The target is a bacterial methylated-DNA--[protein]-cysteine S-methyltransferase.

Target sequence: MTSSPEPLHAVLAETALGWAGVALSPSGIRYATLFHRTREACKGELSACGADFEPDDRAGDIVHLLQGYARGEVSLDDYPVDIPAGGQLQRRVWSALRDVPRGETRSYGWLTRRIGEPPGAARAVGAAVGANPIPLWLPCHRIIGSDGSLHGFGGGLAMKQAILEAEGALPKSLL

Starting minibinder: SDEEVFERIYERLKEALRRYVEGGGRDPEAFREEALRIVEEAAESYPELDPEIYFALGYAANRMARRIA

Co-folded model of the target and the binder:
């Protein structure tokens, strides 16, 4: 059986953190955006990954989840993802991101050990984390520096901090 | 400097994108895989580079890939 392109259908949601969306294959979320200031920027990113805007019966659930997530009320961790093709290391990294529970963080070194790679692979693991095609739903934002610094994030460090605070992984205000 | 190394590797990624597109490549996933391979090879050559640089290179590779489709 030969491989052919799967149809991808986009869903966008306006949330408390901005516009976000996904590209859905028959198996689940293949690509996701972070939060954009405008609908047009979010739509453009989804178009760029090959998604069309045909209606999809899963759209209501996706919108509900994204809006609740941005308010800190729901988790995205159980929704089906369809991790795209990639090198063996990248796929192992992306699959393992959900091993970090909501409300917690882990280091790049921890992730490297979790996927069975030697310590010298931590830098390649970092590149794979940065290349995550399904951010939020595969929680790369939960990977931080061993010193507790937030390090990089595609939406910028302010967004990473806001997401971690919404998840309860960082305190907003303490006694 | 880490910035100079980042720019060197980033230019390699841009050249790889150019060759891929000029060769008729239209598969974002195939390009992302090649681009990440370039970053992985660079990681072996620059073992003391700040880990944030590798994240940034991976992010750049993904963004380049997304613009192919």
């Amino acid at each position: 059986m030969t491989s052919s392109p799967e149809p991808l259908h986009a869903v966008l949601a306006e949330t408390a953190l901005g516009w976000a969306g996904v590209a859905l294959s028959p198996s689940g979320i293949r690509y996701a955006t972070l939060f954009h200031r405008t609908r047009e920027a979010c739509k453009g990113e989804l178009s760029a990954c090959g998604a069309d805007f045909e209606p999809d019966d899963r759209a209501g659930d996706i919108v509900h989840l994204l809006q609740g997530y941005a308010r800190g009320e729901v988790s995205l961790d159980d929704y089906p993802v369809d991790i795209p093709a990639g090198g063996q290391l990248q796929r192992r990294v992306w699959s393992a991101l959900r091993d970090v529970p909501r409300g917690e963080t882990r280091s790049y070194g921890w992730l490297t050990r979790r996927i069975g790679e030697p310590p010298g692979a931590a830098r390649a693991v970092g590149a794979a984390v940065g290349a995550n095609p399904i951010p939020l739903w595969l929680p790369c934002h939960r990977i931080i520096g061993s010193d507790g610094s937030l390090h990089g994030f595609g939406g910028g460090l302010a967004m990473k901090q806001a997401i971690l605070e919404a998840e309860g992984a960082l305190p907003k205000s303490l006694l | 400097s880490d910035e100079e190394v980042f720019e060197r590797i980033y230019e390699r990624l841009k050249e790889a994108l150019r060759r891929y597109v000029e060769g008729g490549g239209r598969d974002p996933e195939a390009f992302r895989e090649e681009a990440l391979r370039i970053v992985e090879e660079a990681a072996e050559s620059y073992p003391e580079l700040d880990p944030e640089i590798y994240f940034a290179l991976g992010y750049a590779a993904n963004r380049m890939a997304r613009r192919i489709a």

Every structure and binding outcome here comes from a computed prediction, not a measurement.

Predicted affinity following G58F turns out lower than that of the starting design, which remains our baseline. Gly58, in the binder's third helix, just grazes the target's Ala127, Gly130 and Ala131. With phenylalanine there, the binder has no reliably predicted position on the target. Glycine lets two helices approach closely, so the ring probably needs more room than this spot offers.

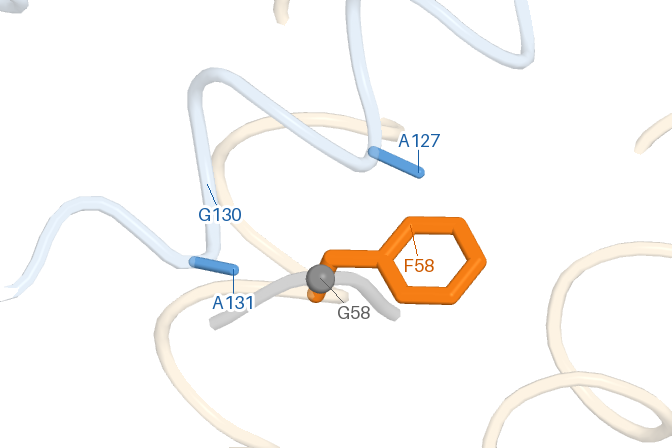
G58F beside the target's Ala127, Gly130 and Ala131, with the old side chain in gray, the new one in orange and target residues in blue. The close-ups each come from a single predicted structure, whose polar contacts are dashed; the text follows the consensus of the predictions, so the two can differ.

Here's what E29V and E52Y do to this binder: they lower its predicted affinity. In the baseline, Glu29 on the second helix forms a salt bridge with the target's Arg30 and hydrogen bonds to Tyr31 and the Ala85 backbone. Glu52, on the third helix, rests against the target's His151. The mutant gives up both negative charges and yields no trustworthy complex, so neither edit can be singled out. Both are dropped.

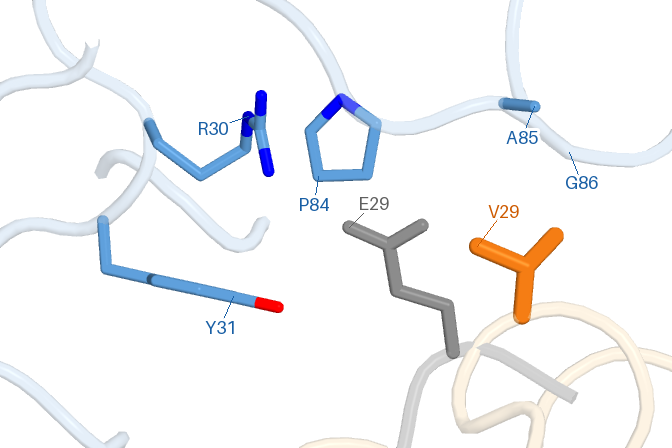
E29V with the target's Arg30, Tyr31, Pro84 and Ala85.

According to the prediction, the mutant carrying E3R, F55H and R63Q binds better than the baseline, and all three edits are kept. Phe55, in the third helix, lay against the target's Val129, Gly130, Gly152 and Phe153. Histidine keeps the Val129 and Gly130 contacts, and its smaller, polar ring hydrogen bonds to the target's Tyr108. The binder's Pro51 and Glu52 now reach that tyrosine too. Position 3 has no lasting contact either way, and Gln63 only brushes the target's Glu45, so His55 is the likeliest contributor, though it isn't tested alone.

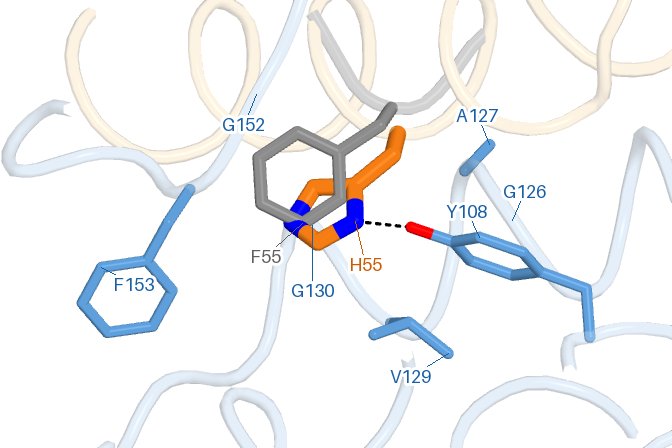
F55H among the target's Tyr108, Val129, Gly130 and Phe153.

The binder is next modified through G58A, and its predicted affinity rises. Where glycine hardly met the target, alanine's methyl group settles against Ala127 and Gly130. The binder's His55 also gains contact with the target's Gly126, and its Tyr59 with Leu34, although the second helix loses some contacts. Alanine suits a helix and seems to fill a gap too small for phenylalanine. It joins the baseline.

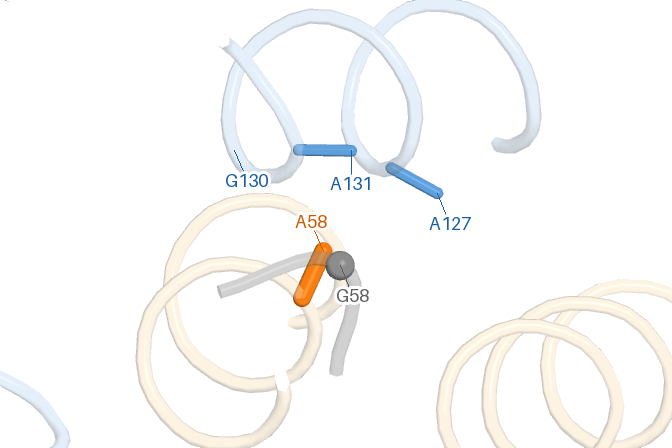
G58A beside the target's Ala127, Gly130 and Ala131.

Relative to the baseline, R19D with L49A is predicted to favor complex formation, so both carry forward. Position 19, in the first helix, has no consistent target contact as arginine or aspartate. Position 49, in the loop before the third helix, only skims the target's Arg123 as leucine or alanine. The contacts don't explain this gain.

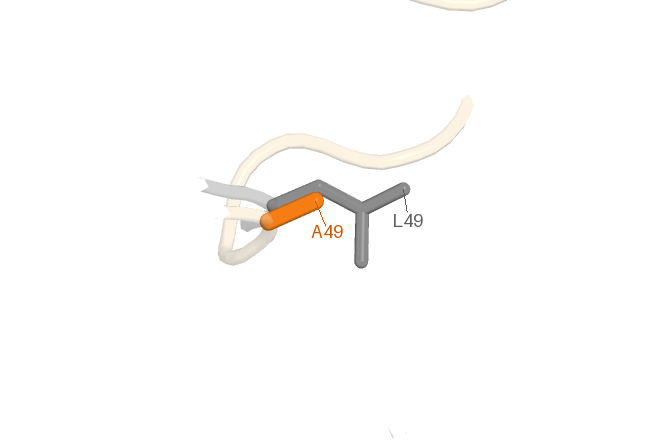
L49A, with no target residue near enough to be drawn.

Computed affinity following P47Q, A49W and Q63K turns out far lower, and the baseline stands. Before the edits, the loop's Pro47 hydrogen bonds through its backbone to the target's Arg123, Ala49 lies next to that arginine, and Gln63 by now hydrogen bonds to the target's Glu45. The mutant can't be placed with confidence. Losing a rigid proline while adding a bulky tryptophan may reshape the loop, but the lysine could also play a part.

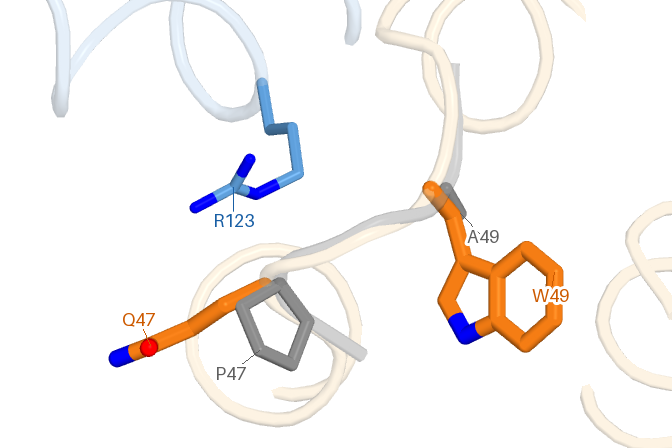
P47Q and A49W near the target's Arg123.

Here's what A43D, E52F and Q63H do together: they sharply lower predicted affinity, and none is kept. On the second helix, Asp43 trades alanine's backbone hydrogen bond to the target's Arg123 for a salt bridge. Phe52 lies against the target's Tyr108, Leu150, His151 and Gly152, but lacks glutamate's hydrogen bond to the His151 backbone and its salt bridge with Lys160. His63 loses the hydrogen bond to the target's Glu45. The new contacts apparently can't make up for the lost polar ones.

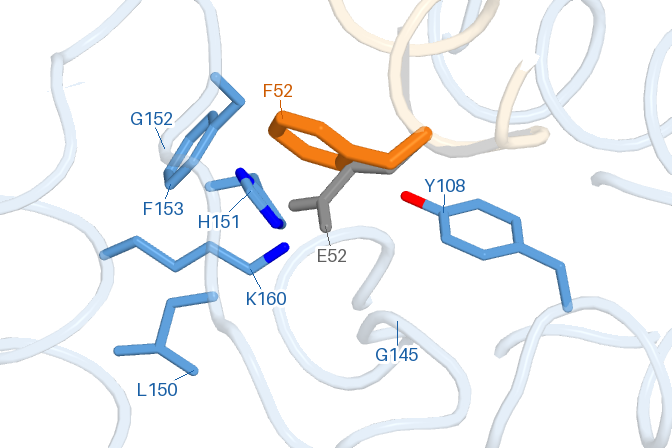
E52F with the target's Tyr108, Leu150, His151, Gly152 and Lys160.

According to the prediction, the P47Q, P51V and E52Y mutant binds far worse than the baseline, so it is set aside. Gln47 preserves the backbone hydrogen bond to the target's Arg123, while Val51 loses proline's contact with the target's Ala122. Tyr52 finds a hydrogen bond to the target's Ser149 but forfeits the polar links to His151 and Lys160. The binder's Phe6 and Ile53 also leave the target's Phe153. A ring again looks like a poor substitute for Glu52, though removing two prolines may matter too.

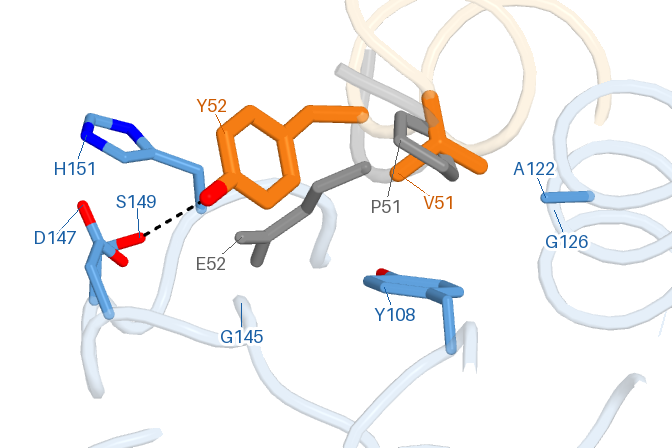
E52Y and P51V with the target's Tyr108, Ala122, Ser149 and His151.

With H55W and Y59D, the binder's modelled affinity falls steeply, and both edits are discarded. In the baseline, His55 hydrogen bonds to the target's Tyr108 and nestles among Gly126, Val129, Gly130 and Cys140, while Tyr59 covers the target's Leu34. No dependable complex emerges for the mutant. Tryptophan may be too large for the histidine's niche, and a charged aspartate is an unlikely partner for leucine.

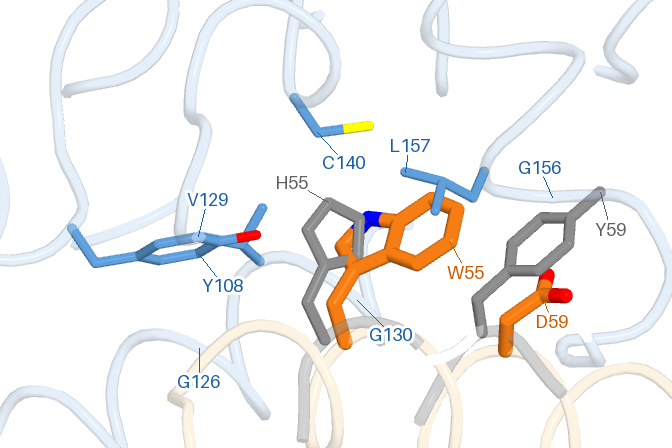
H55W and Y59D with the target's Tyr108, Gly126, Val129, Gly130 and Cys140.

Relative to the baseline, F6S with E52D seems to disfavor complex formation in the prediction, and neither stays. Asp52 retains glutamate's links to the target's His151 and Lys160, and adds hydrogen bonds to Tyr108 and the Gly152 backbone. On the first helix, however, serine loses Phe6's contacts with the target's Phe153 and Gly154, and the binder's Ile53 leaves Phe153 as well. That lost hydrophobic packing is the more plausible cause, although the edits aren't separated.

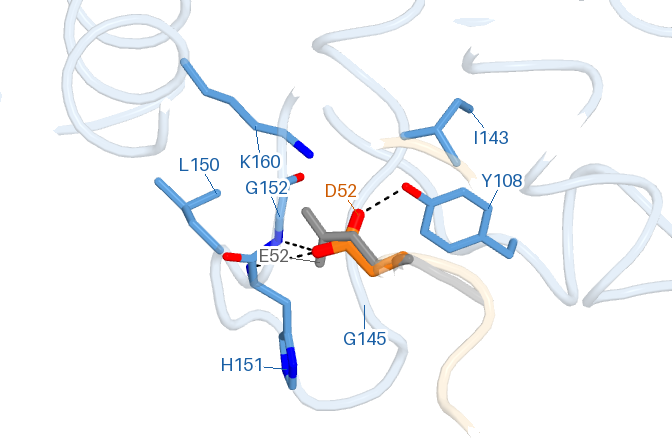
E52D with the target's Tyr108, His151, Gly152 and Lys160.

Predicted affinity following N62L turns out lower, so asparagine stays. Asn62, on the third helix, makes only glancing contact with the target's Ala131 and Asn132, and leucine does little more, also grazing Gly130. The contacts offer no clear explanation, though a hydrophobic side chain may gain little where it finds nothing to fit snugly against.

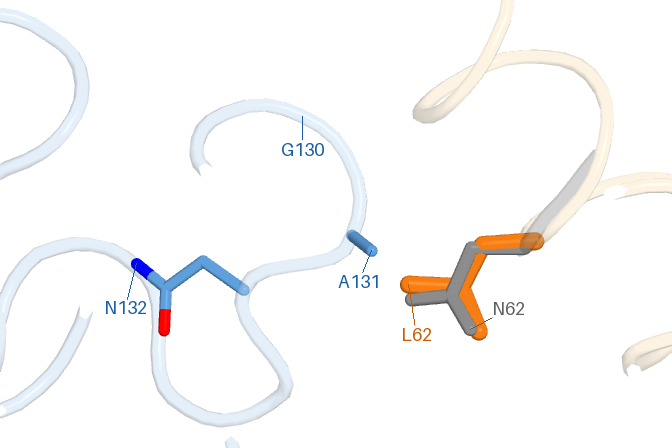
N62L beside the target's Gly130, Ala131 and Asn132.

Here's what R66Y does to this binder: it lowers computed affinity. Near the end of the third helix, Arg66 forms a salt bridge with the target's Glu45, lies against Cys49 and hydrogen bonds to the backbones of Ala32 and Pro133. Tyrosine merely leans on the target's Glu45 and Ala48. This single edit suggests that the site rewards arginine's positive charge and multiple hydrogen bond donors, and Arg66 remains.

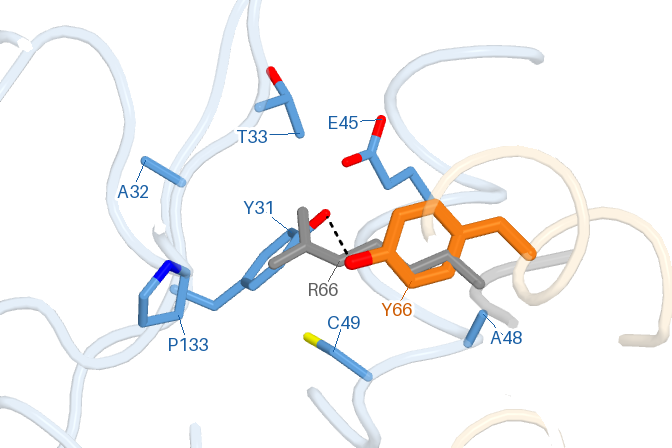
R66Y with the target's Ala32, Glu45, Ala48, Cys49 and Pro133.

According to the prediction, the A43I and A56G mutant binds better than the baseline, which it replaces. Ile43 loses alanine's backbone hydrogen bond to the target's Arg123, but its larger side chain spans both Arg123 and Ala124. On the third helix, Gly56 gives up most of alanine's contact with the target's Phe153. Better nonpolar packing at position 43 is a reasonable guess at the cause, but neither edit is tried alone.

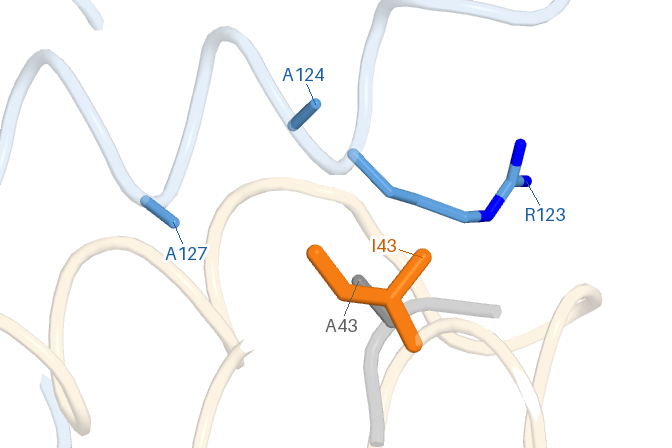
A43I beside the target's Arg123, Ala124 and Ala127.

The binder is then modified through R32F, V39I and A69N, and its predicted affinity rises. Arg32, on the second helix, has no stable target contact in the baseline, whereas phenylalanine reaches the target's Ala131 as the binder's Leu36 loses touch with it. Ile39 only brushes the target's Ala127, as valine did, and terminal position 69 stays unengaged. A ring may suit the small nonpolar surface of Ala131, though its share of the gain is unknown. All three edits carry forward.

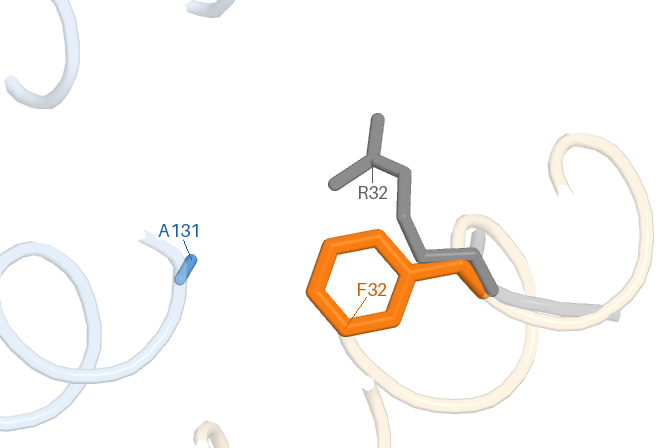
R32F next to the target's Ala131.

Relative to the baseline, E52H, Y59S and R66W are predicted to strongly disfavor complex formation, and are dropped. His52 still touches the target's Tyr108 and His151, but without glutamate's hydrogen bonds. Ser59 loses tyrosine's contact with the target's Leu34. Trp66 sits on the target's Ala48 and Cys49, with none of arginine's polar bonds. The cost may well be spread along the whole third helix.

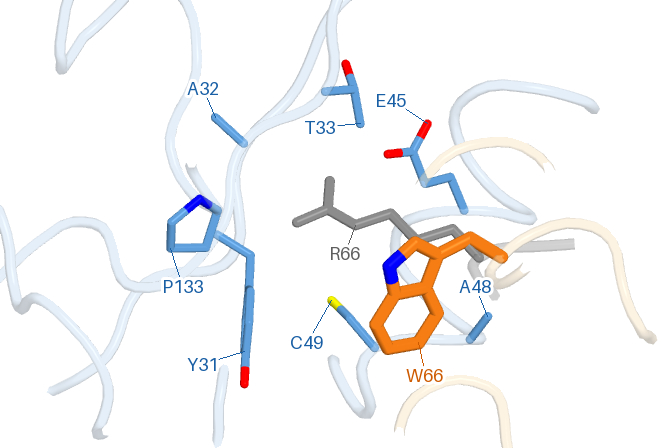
R66W with the target's Ala32, Glu45, Ala48, Cys49 and Pro133.

Modelled affinity following F32Y, I39M and R66E turns out far lower, leaving the baseline in place. Phe32 had rested on the target's Ala131 and Ile39 had skimmed its Ala127, but the mutant gives no convincing complex to compare. Charge reversal is the leading suspect, since Glu66 would face the target's Glu45, formerly arginine's salt bridge partner. The other two edits can't be cleared.

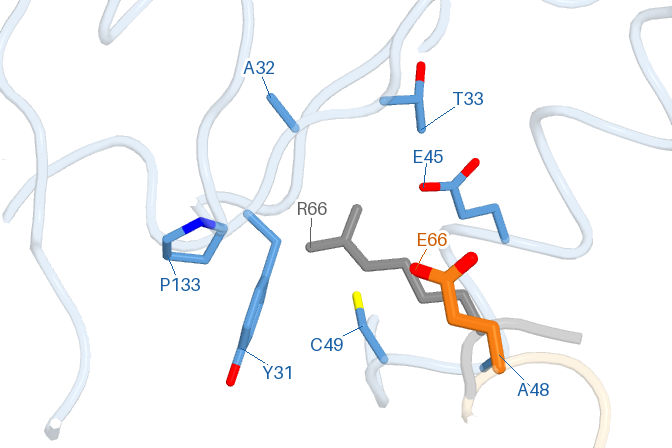
R66E with the target's Ala32, Glu45, Cys49 and Pro133.

Here's what I39M and H55W do to this binder: they greatly lower predicted affinity, and neither is kept. Met39 loses isoleucine's faint contact with the target's Ala127. Trp55 still meets the target's Tyr108, Val129 and Gly130, but the hydrogen bond to Tyr108 and the backbone one to Gly126 are gone. Nearby, the binder's Glu52 loses its bond to the target's His151 backbone, and its Asp50 comes close to the target's like-charged Asp147. Both Trp55 mutants fare badly, which suggests that the larger ring disturbs this polar region, though each carries a second edit.

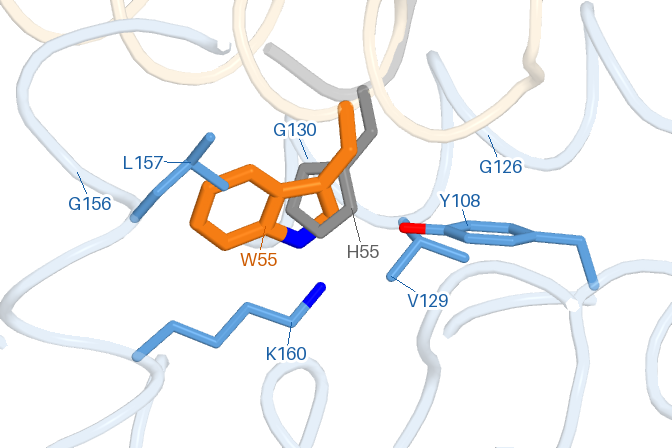
H55W among the target's Tyr108, Gly126, Val129, Gly130 and Lys160.

The best design overall combines E3R, R19D, R32F, V39I, A43I, L49A, F55H, A56G, G58A, R63Q and A69N. It is predicted to bind far better than the starting design, with a confidently modelled interface.

Final sequence: SDREVFERIYERLKEALRDYVEGGGRDPEAFFEEALRIIEEAIESYPEADPEIYHGLAYAANQMARRIN

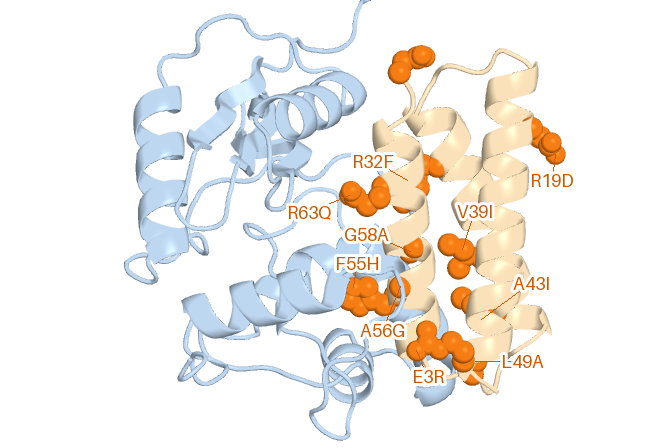
The whole final complex, with the target in pale blue, the binder in pale orange and side chains that differ from the start as orange spheres.

The predictions favor a binder whose third helix carries the interface, with polar anchors toward both ends. At one end, they prefer an acidic side chain at position 52, beside the target's His151, and a compact hydrogen-bonding histidine at 55, facing its Tyr108. At the other, they prefer arginine at 66, which engages the target's Glu45 and nearby backbone. In between, position 58 does better with alanine than with glycine or phenylalanine.

Around that helix, the favored design supplies nonpolar packing, though the evidence comes from combined edits: the binder's Phe6 and Ile53 meet the target's Phe153, its Phe32 meets Ala131, its Ile43 meets Arg123 and Ala124, and its Tyr59 meets Leu34. The loop holding Pro47 and Ala49 offers its backbone to the target's Arg123.

The clearest things to avoid are a bulky ring at 58, leucine at 62 and the loss of arginine at 66. With less certainty, the predictions also disfavor aromatic rings at 52, tryptophan at 55, small polar residues at 6 or 59, and replacing the prolines at 47 and 51.